The surface this minibinder covered on its target, an Actinomadura protein of the peptidase inhibitor I36 family, was a patch of strands and loops rich in aromatic and aliphatic side chains, with a helical stretch alongside.

Target sequence: MRYTIRRPLAAVAAAALTMGGTSGLVAGSAQAGDAIQISQWASWGQPCGTYLCLYYSPGLWNASWRPAHYVDKDLSGNKFYDSGYFGSAGKGQVVNDNAASAGNRSTNCLLIIWRDKNLMGYGNFLHPGWSGDFIEHSPAVYHLRNAGSSVDMLTCN

Starting binder, with three helices: MARRRLPKSSDSVRIAELLIALRRAQPDARAAASEIYDEFLDTDDPPEYLDEIERELKEAIARKQ

The predicted pose of the binder on its target:
């Protein structure tokens, strides 16, 4: 048996179970498979800064947007800005339904981009250190190019 | 800060789905999700921990439906 972390996993799961079980809260059911990994075959540009970025174009190219908070429930309140070295197409356009790629230069944030506002619908995820393209929007297989409307950064410090 | 080891493909999908399920079942679970994810990123054999977490989470969700 391997044991490399002092905090027991059962304590984390027990805390979640206890809070959900005793309060009678109606949490939404977990829907495994509602999210897919972003494509990882294109990453020509560079992620903006040391954080998470959405880009107007595939390949981490052209205008970009960086989340200001761990959650953004409505990307229609945000606009792309020019990063200077990677083109400016999309500058000043609304981010909602308009992102084509993402970069994740964090050390521990799991980035999730959701189809609908308020972290609803199906999602695309990107682990720390990865970048990739959204694929042409398809509800049947959860592809989100130009279709993302909210974001969550689940696991950040 | 140095980049942590990248997750393997199958484990990366599985851990993301479990964390998303935890987050949706417990909306204020960011701290708990972060602890689980840090352990996954730091361990050489994450499937053993993922099996246990998945079982416990699925049981908790089933009791609440």

All structures and binding outcomes here were computed from models, not measured.

The first mutant paired Arg3Gln, in a leading loop with no steady target contact, with Tyr37Leu in helix 2. The tyrosine had packed against the target's Asn108, Leu110, His127, Pro128 and Thr155, and hydrogen-bonded to His127. Predicted affinity fell sharply, and no reliable pose emerged. Losing the ring and hydroxyl was the likelier cause.

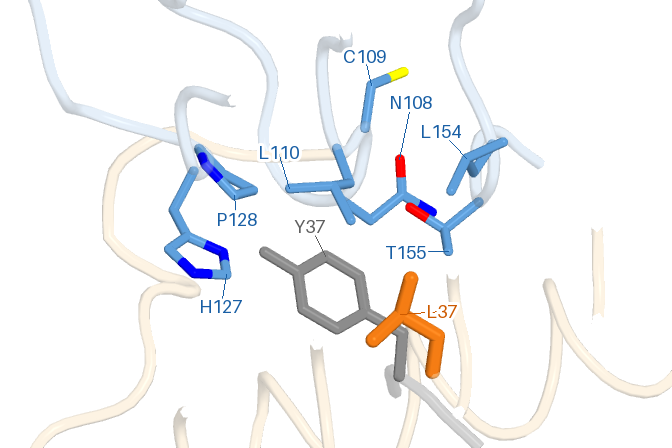
Tyr37Leu overlaid on the earlier pose, with the old side chain gray, the new one orange and target residues including Leu110 and His127 blue. Throughout, dashed lines are the polar contacts of just the one model drawn; the description keeps to bonds found in a majority of the models.

Tyr49Ser removed a helix 3 ring that rested on the target's Leu9. Predicted affinity was essentially unchanged. The binder shifted and serine found no lasting partner, suggesting that this contact was dispensable.

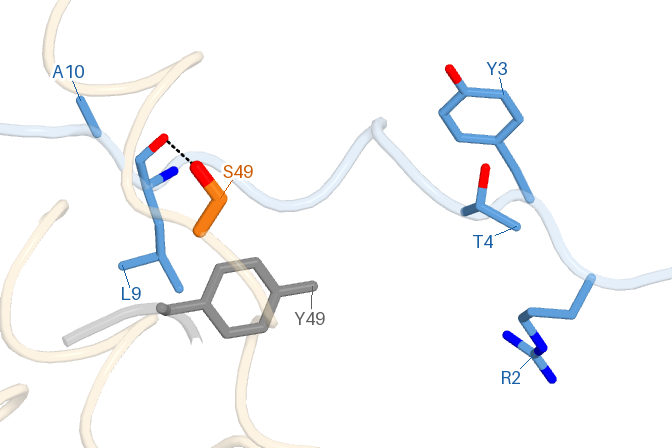
Tyr49Ser near the target's Leu9.

Arg24Tyr replaced a helix 1 arginine that lay against the target's Trp114 and hydrogen-bonded to the Leu119 backbone. The mutant underperformed in silico and lacked a dependable pose. A rigid ring probably could not reproduce arginine's flexible reach.

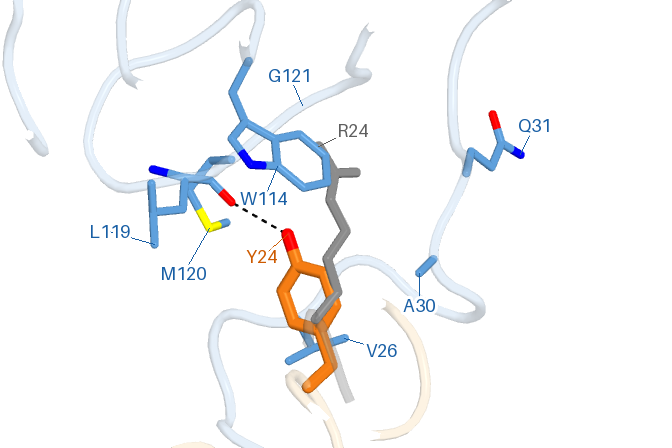
Arg24Tyr with the target's Trp114 and Leu119.

Arg24His put a smaller ring at the same site. It was predicted to bind much more weakly, again with its placement uncertain. Histidine, shorter and mostly neutral, may likewise have been unable to reach the target backbone.

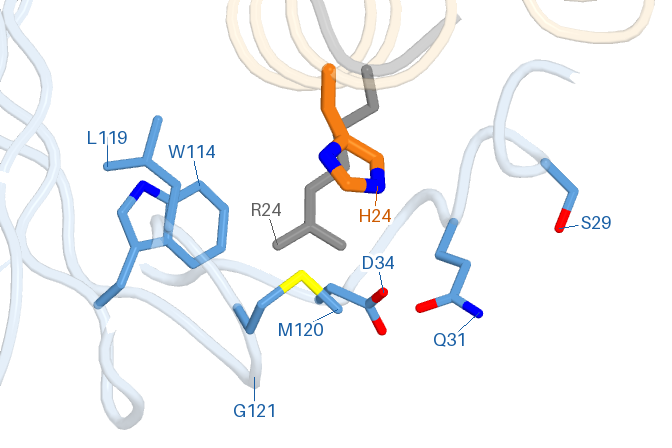
Arg24His overlaid on the earlier pose, near the target's Trp114 and Leu119.

Met1Tyr, at the binder's free tip, came with Tyr37Thr, at the ring beside the target's His127. Predicted affinity was far lower, and the model could not settle on a complex. Threonine has a hydroxyl, but probably held it too close to the helix to stand in for tyrosine.

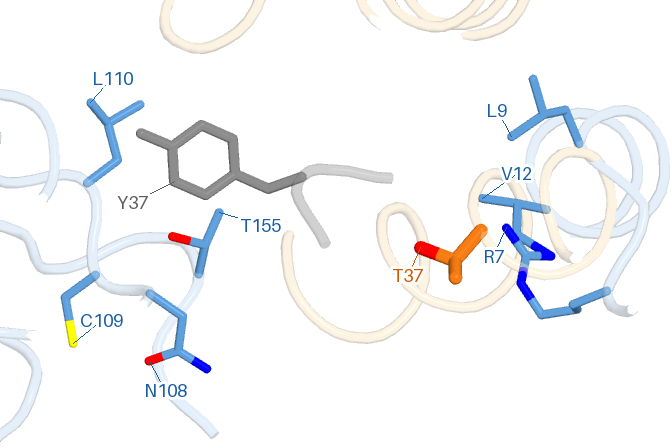
Tyr37Thr overlaid on the earlier pose, near the target's Asn108, Leu110 and Thr155.

Val13Asn made a helix 1 residue polar where it had packed on the target's Phe125. Predicted affinity rose, and this became the working design. Asparagine only grazed the target's Gln37 and Phe125, while the binder moved and its Tyr49 left the target's Leu9. These contacts did not explain the gain.

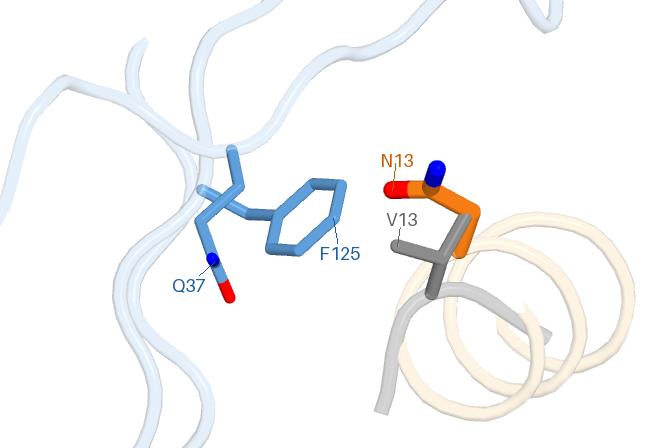
Val13Asn beside the target's Gln37 and Phe125.

Ala33Ile enlarged a helix 2 residue that brushed the target's Leu154 and Thr155, while Glu59Ala removed a helix 3 charge with no steady partner. The pair was predicted to impair binding. Isoleucine packed against both target residues, but the binder's Arg30 lost a salt bridge to the target's Asp152, which may have outweighed the added packing.

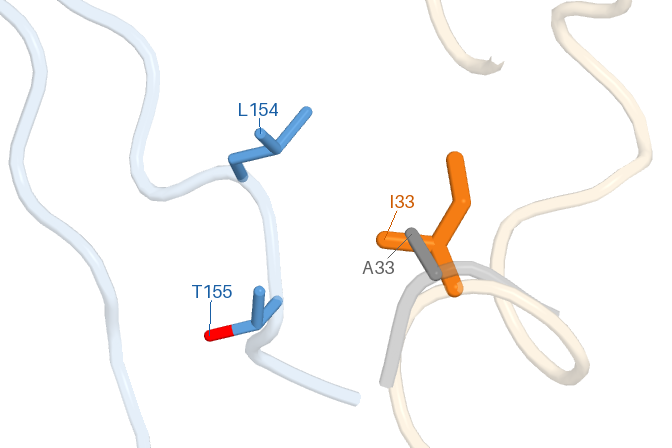
Ala33Ile against the target's Leu154 and Thr155.

Glu35Arg reversed a helix 2 charge that, in the working design, only skimmed the target's Arg7 and Ala11. Predicted binding held level. Arginine made glancing contact with the target's Val12, and the binder's Ser12 and Asn13 gained contacts with the target's His127 and Phe125, respectively. Charge seemed to matter little at this fringe.

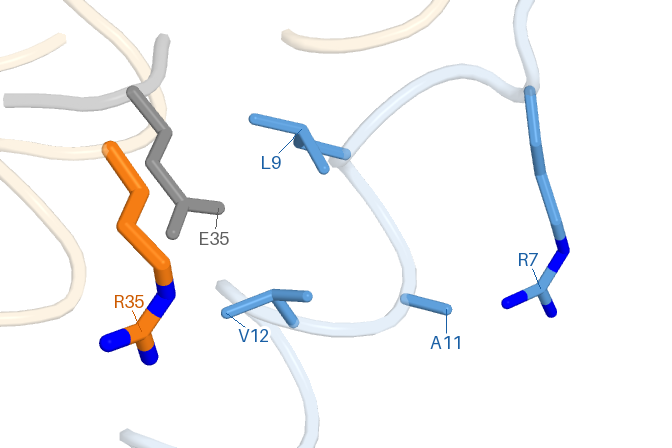
Glu35Arg near the target's Arg7, Ala11 and Val12.

Ser34Ala and Tyr37Phe each removed a hydroxyl from helix 2. Serine had hydrogen-bonded to the target's Thr155 backbone and touched Asn157, while tyrosine had bonded to His127. The mutant underperformed badly in silico, with no trustworthy pose. An aromatic ring alone may have been insufficient at position 37, though the two losses could not be separated.

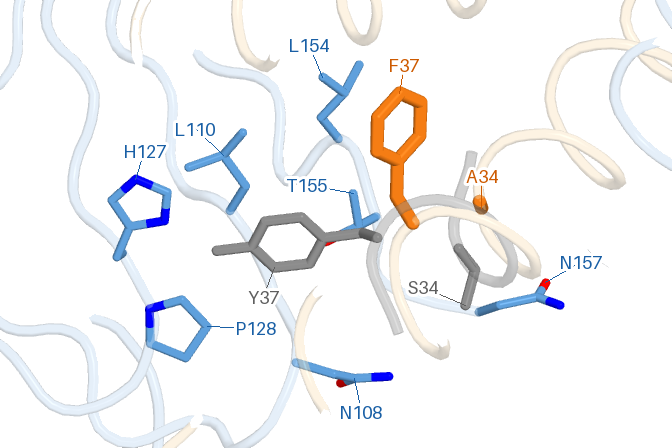
Ser34Ala and Tyr37Phe overlaid on the earlier pose, near the target's His127, Thr155 and Asn157.

In helix 1, Ala16Val enlarged a residue sitting on the target's Phe125, and Glu17Asn neutralized one that scarcely reached Gly33. This mutant was predicted to bind more tightly and became the working design. Valine touched the target's Leu110 as well as Phe125, while asparagine had no steady contact. In the shifted pose, the binder's Pro7 and Ser12 gained packing on the target's His127 and Phe125, respectively, and Arg24 left the target's Trp114. Fuller hydrophobic packing was a plausible reason, although neither substitution was tested alone.

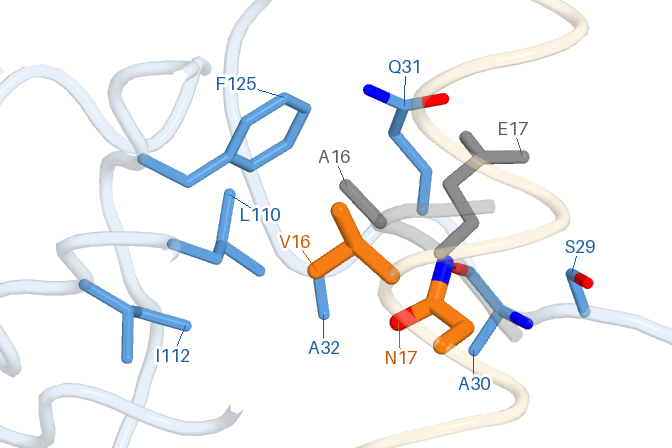
Ala16Val and Glu17Asn with the target's Ala32, Leu110 and Phe125.

Arg3Lys changed a loop residue that now lay against the target's Gly129 and Trp130, bonding to the Gly129 backbone. With it, Tyr37Trp enlarged the ring beside the target's His127. Predicted affinity fell. Lysine lost the loop contacts, and the binder's Arg23 lost its bond to the target's Leu154 backbone. Tryptophan kept most of the packing but bonded to the target's Asn108 backbone instead of His127, perhaps a poor exchange.

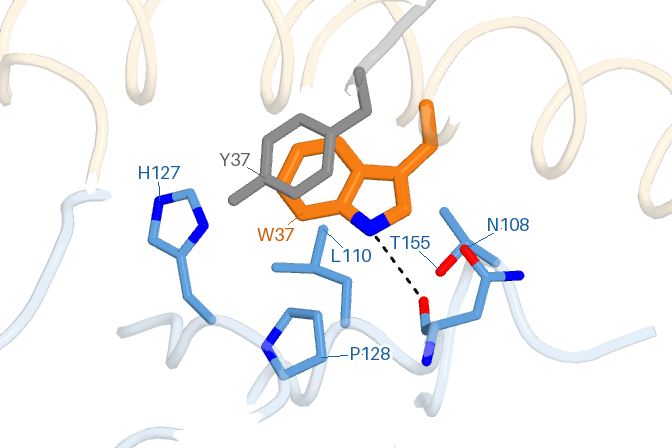
Tyr37Trp among the target's Asn108, Leu110, His127, Pro128 and Thr155.

Ser34Ala returned, removing hydrogen bonds to the target's Asn108 and Thr155 backbone, alongside Glu59Ala at a site still out of contact. The mutant performed about as well in silico as the working design. Alanine packed on the target's Thr155, the binder's Ile61 gained the target's Val26, and Arg23 lost its backbone bond. The serine hydroxyl looked expendable, casting more suspicion on Tyr37Phe in the earlier pair.

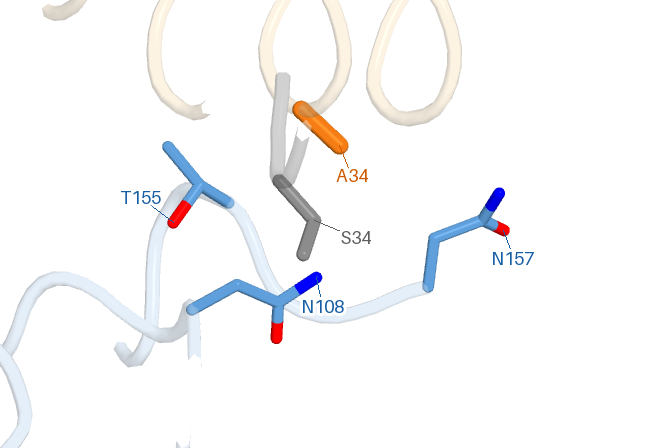
Ser34Ala near the target's Asn108, Thr155 and Asn157.

Arg3Lys again altered the contact with the target's Gly129 and Trp130, now with Ala21Val, at a helix 1 site just touching the target's Leu25. Predicted affinity stayed about the same. After a shift in pose, lysine grazed the target's Ala42 and valine its Ala30. Arg3 thus seemed replaceable, making Tyr37Trp the likelier cause of the earlier drop.

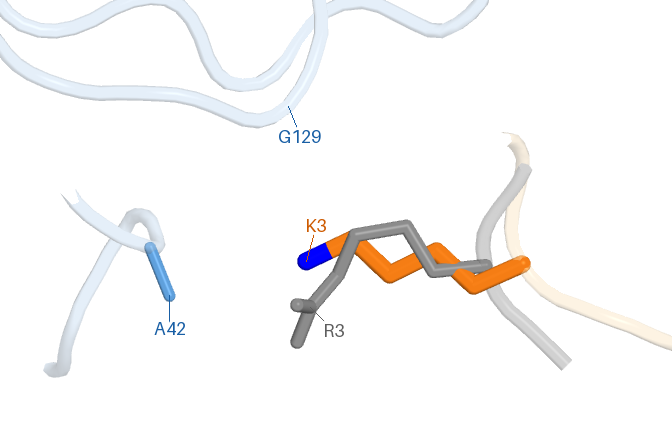
Arg3Lys near the target's Ala42 and Gly129, with the old binder overlaid on the new pose.

Asn13Pro and Ala31Pro put prolines into helices 1 and 2, where the old residues lightly touched the target's Phe125 and Asn157, respectively. Predicted affinity fell steeply. Pro13 still brushed Phe125 and Pro31 had no steady partner, but the binder moved, and its Arg3 and Arg23 lost contacts. Proline lacks a backbone NH and may have distorted either helix.

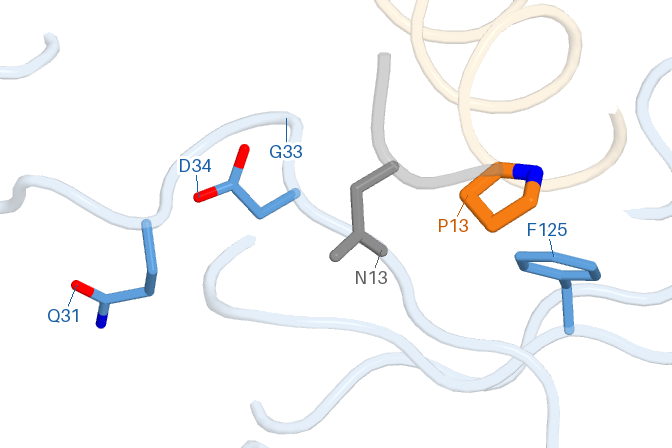
Asn13Pro near the target's Gln31, Asp34 and Phe125.

Ala33Phe added a ring at the edge of the target's Leu154 and Thr155, while Tyr37Gly removed the one beside His127. The combination was predicted to impair binding severely. Both new residues merely skimmed the target's Thr155. The binder slid, gaining helix 1 contacts with the target's Ala35, Ile36 and Gln37 but losing packing by its own Arg3 and Arg30. A ring one turn away apparently could not replace the tyrosine.

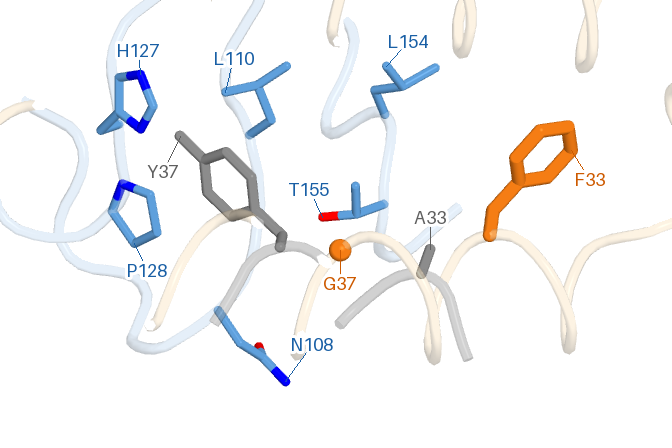
Ala33Phe and Tyr37Gly near the target's His127, Leu154 and Thr155.

Arg30Ile replaced a helix 2 residue that packed on the target's Tyr70, Cys156 and Asn157 and bonded to the Met153 and Cys156 backbones. Predicted affinity hardly moved. Isoleucine only brushed the target's Leu154 and Thr155, and the binder's Arg3 lost its packing. As the pose shifted, the binder's Leu41 met the target's Pro128, possibly compensating.

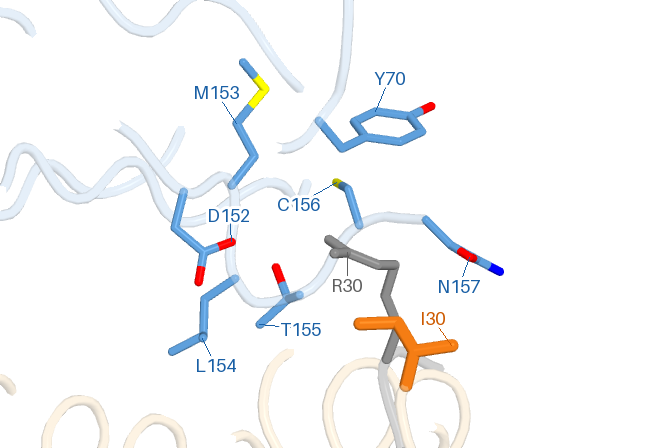
Arg30Ile with the target's Tyr70 and the stretch from Asp152 to Asn157.

Ala33Ile and Ser34Ala were then combined, changing the light contact with the target's Leu154 and Thr155 and the hydrogen bonds to its Asn108 and Thr155. The mutant outperformed the working design in silico and replaced it. Ile33 remained a glancing contact and Ala34 packed on Thr155, while the binder's Arg23 lost its backbone bond and Arg30 left the target's Tyr70. Neither substitution had helped when paired with Glu59Ala, so the benefit may have depended on their combination. The contacts offered no clear explanation.

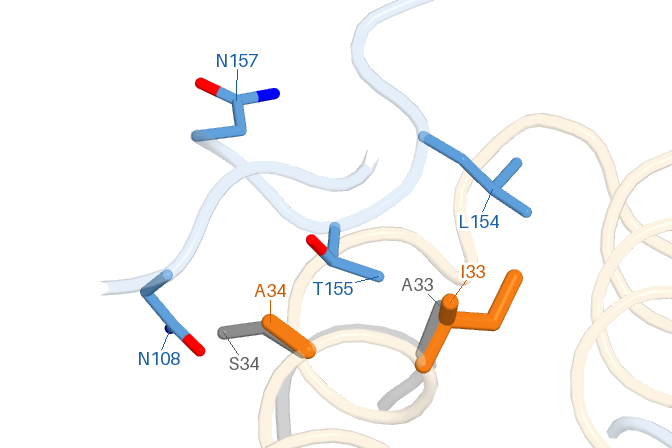
Ala33Ile and Ser34Ala with the target's Asn108, Leu154, Thr155 and Asn157.

That design was the best overall, carrying Val13Asn, Ala16Val, Glu17Asn, Ala33Ile and Ser34Ala. Its predicted affinity was far higher than the starting binder's, and its interface was modelled with confidence.

Final sequence: MARRRLPKSSDSNRIVNLLIALRRAQPDARAAIAEIYDEFLDTDDPPEYLDEIERELKEAIARKQ

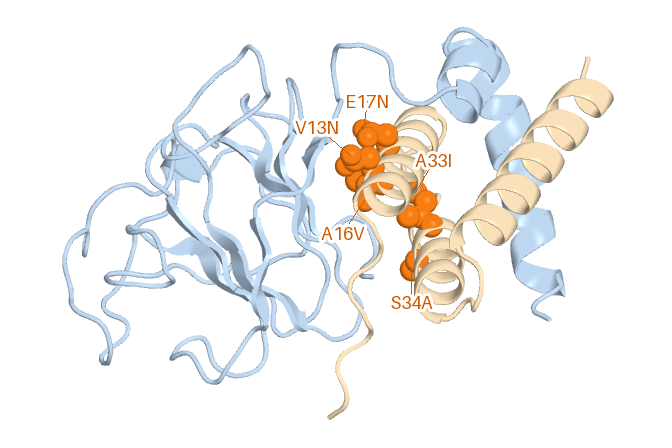
The final complex, with the target pale blue, the binder pale orange and side chains that differ from the start as orange spheres.

For this target, the predictions favored tyrosine at binder position 37, with its ring against the target's Leu110, Pro128 and Thr155 and a hydrogen bond to His127. Every mutant replacing it underperformed in silico, although each carried a second substitution. They also favored arginine over tyrosine or histidine at position 24, reaching the target's Leu119 backbone.

Along helix 1, the preferred design set aliphatic Val16 and Ile20 against the target's Leu110, Phe125, Ile112 and Trp114, with asparagines at 13 and 17. Its Ser12 bonded to the target's Gln37 and His127, and its Arg23 paired with the target's Asp152, though positions 12, 20 and 23 were never varied. In helix 2, nonpolar Ile33 and Ala34 were favored as a pair beside the target's Thr155, while binder positions 3, 30, 35 and 49 tolerated change. The predictions argued against putting prolines into these helices, and against giving up Tyr37 or Arg24.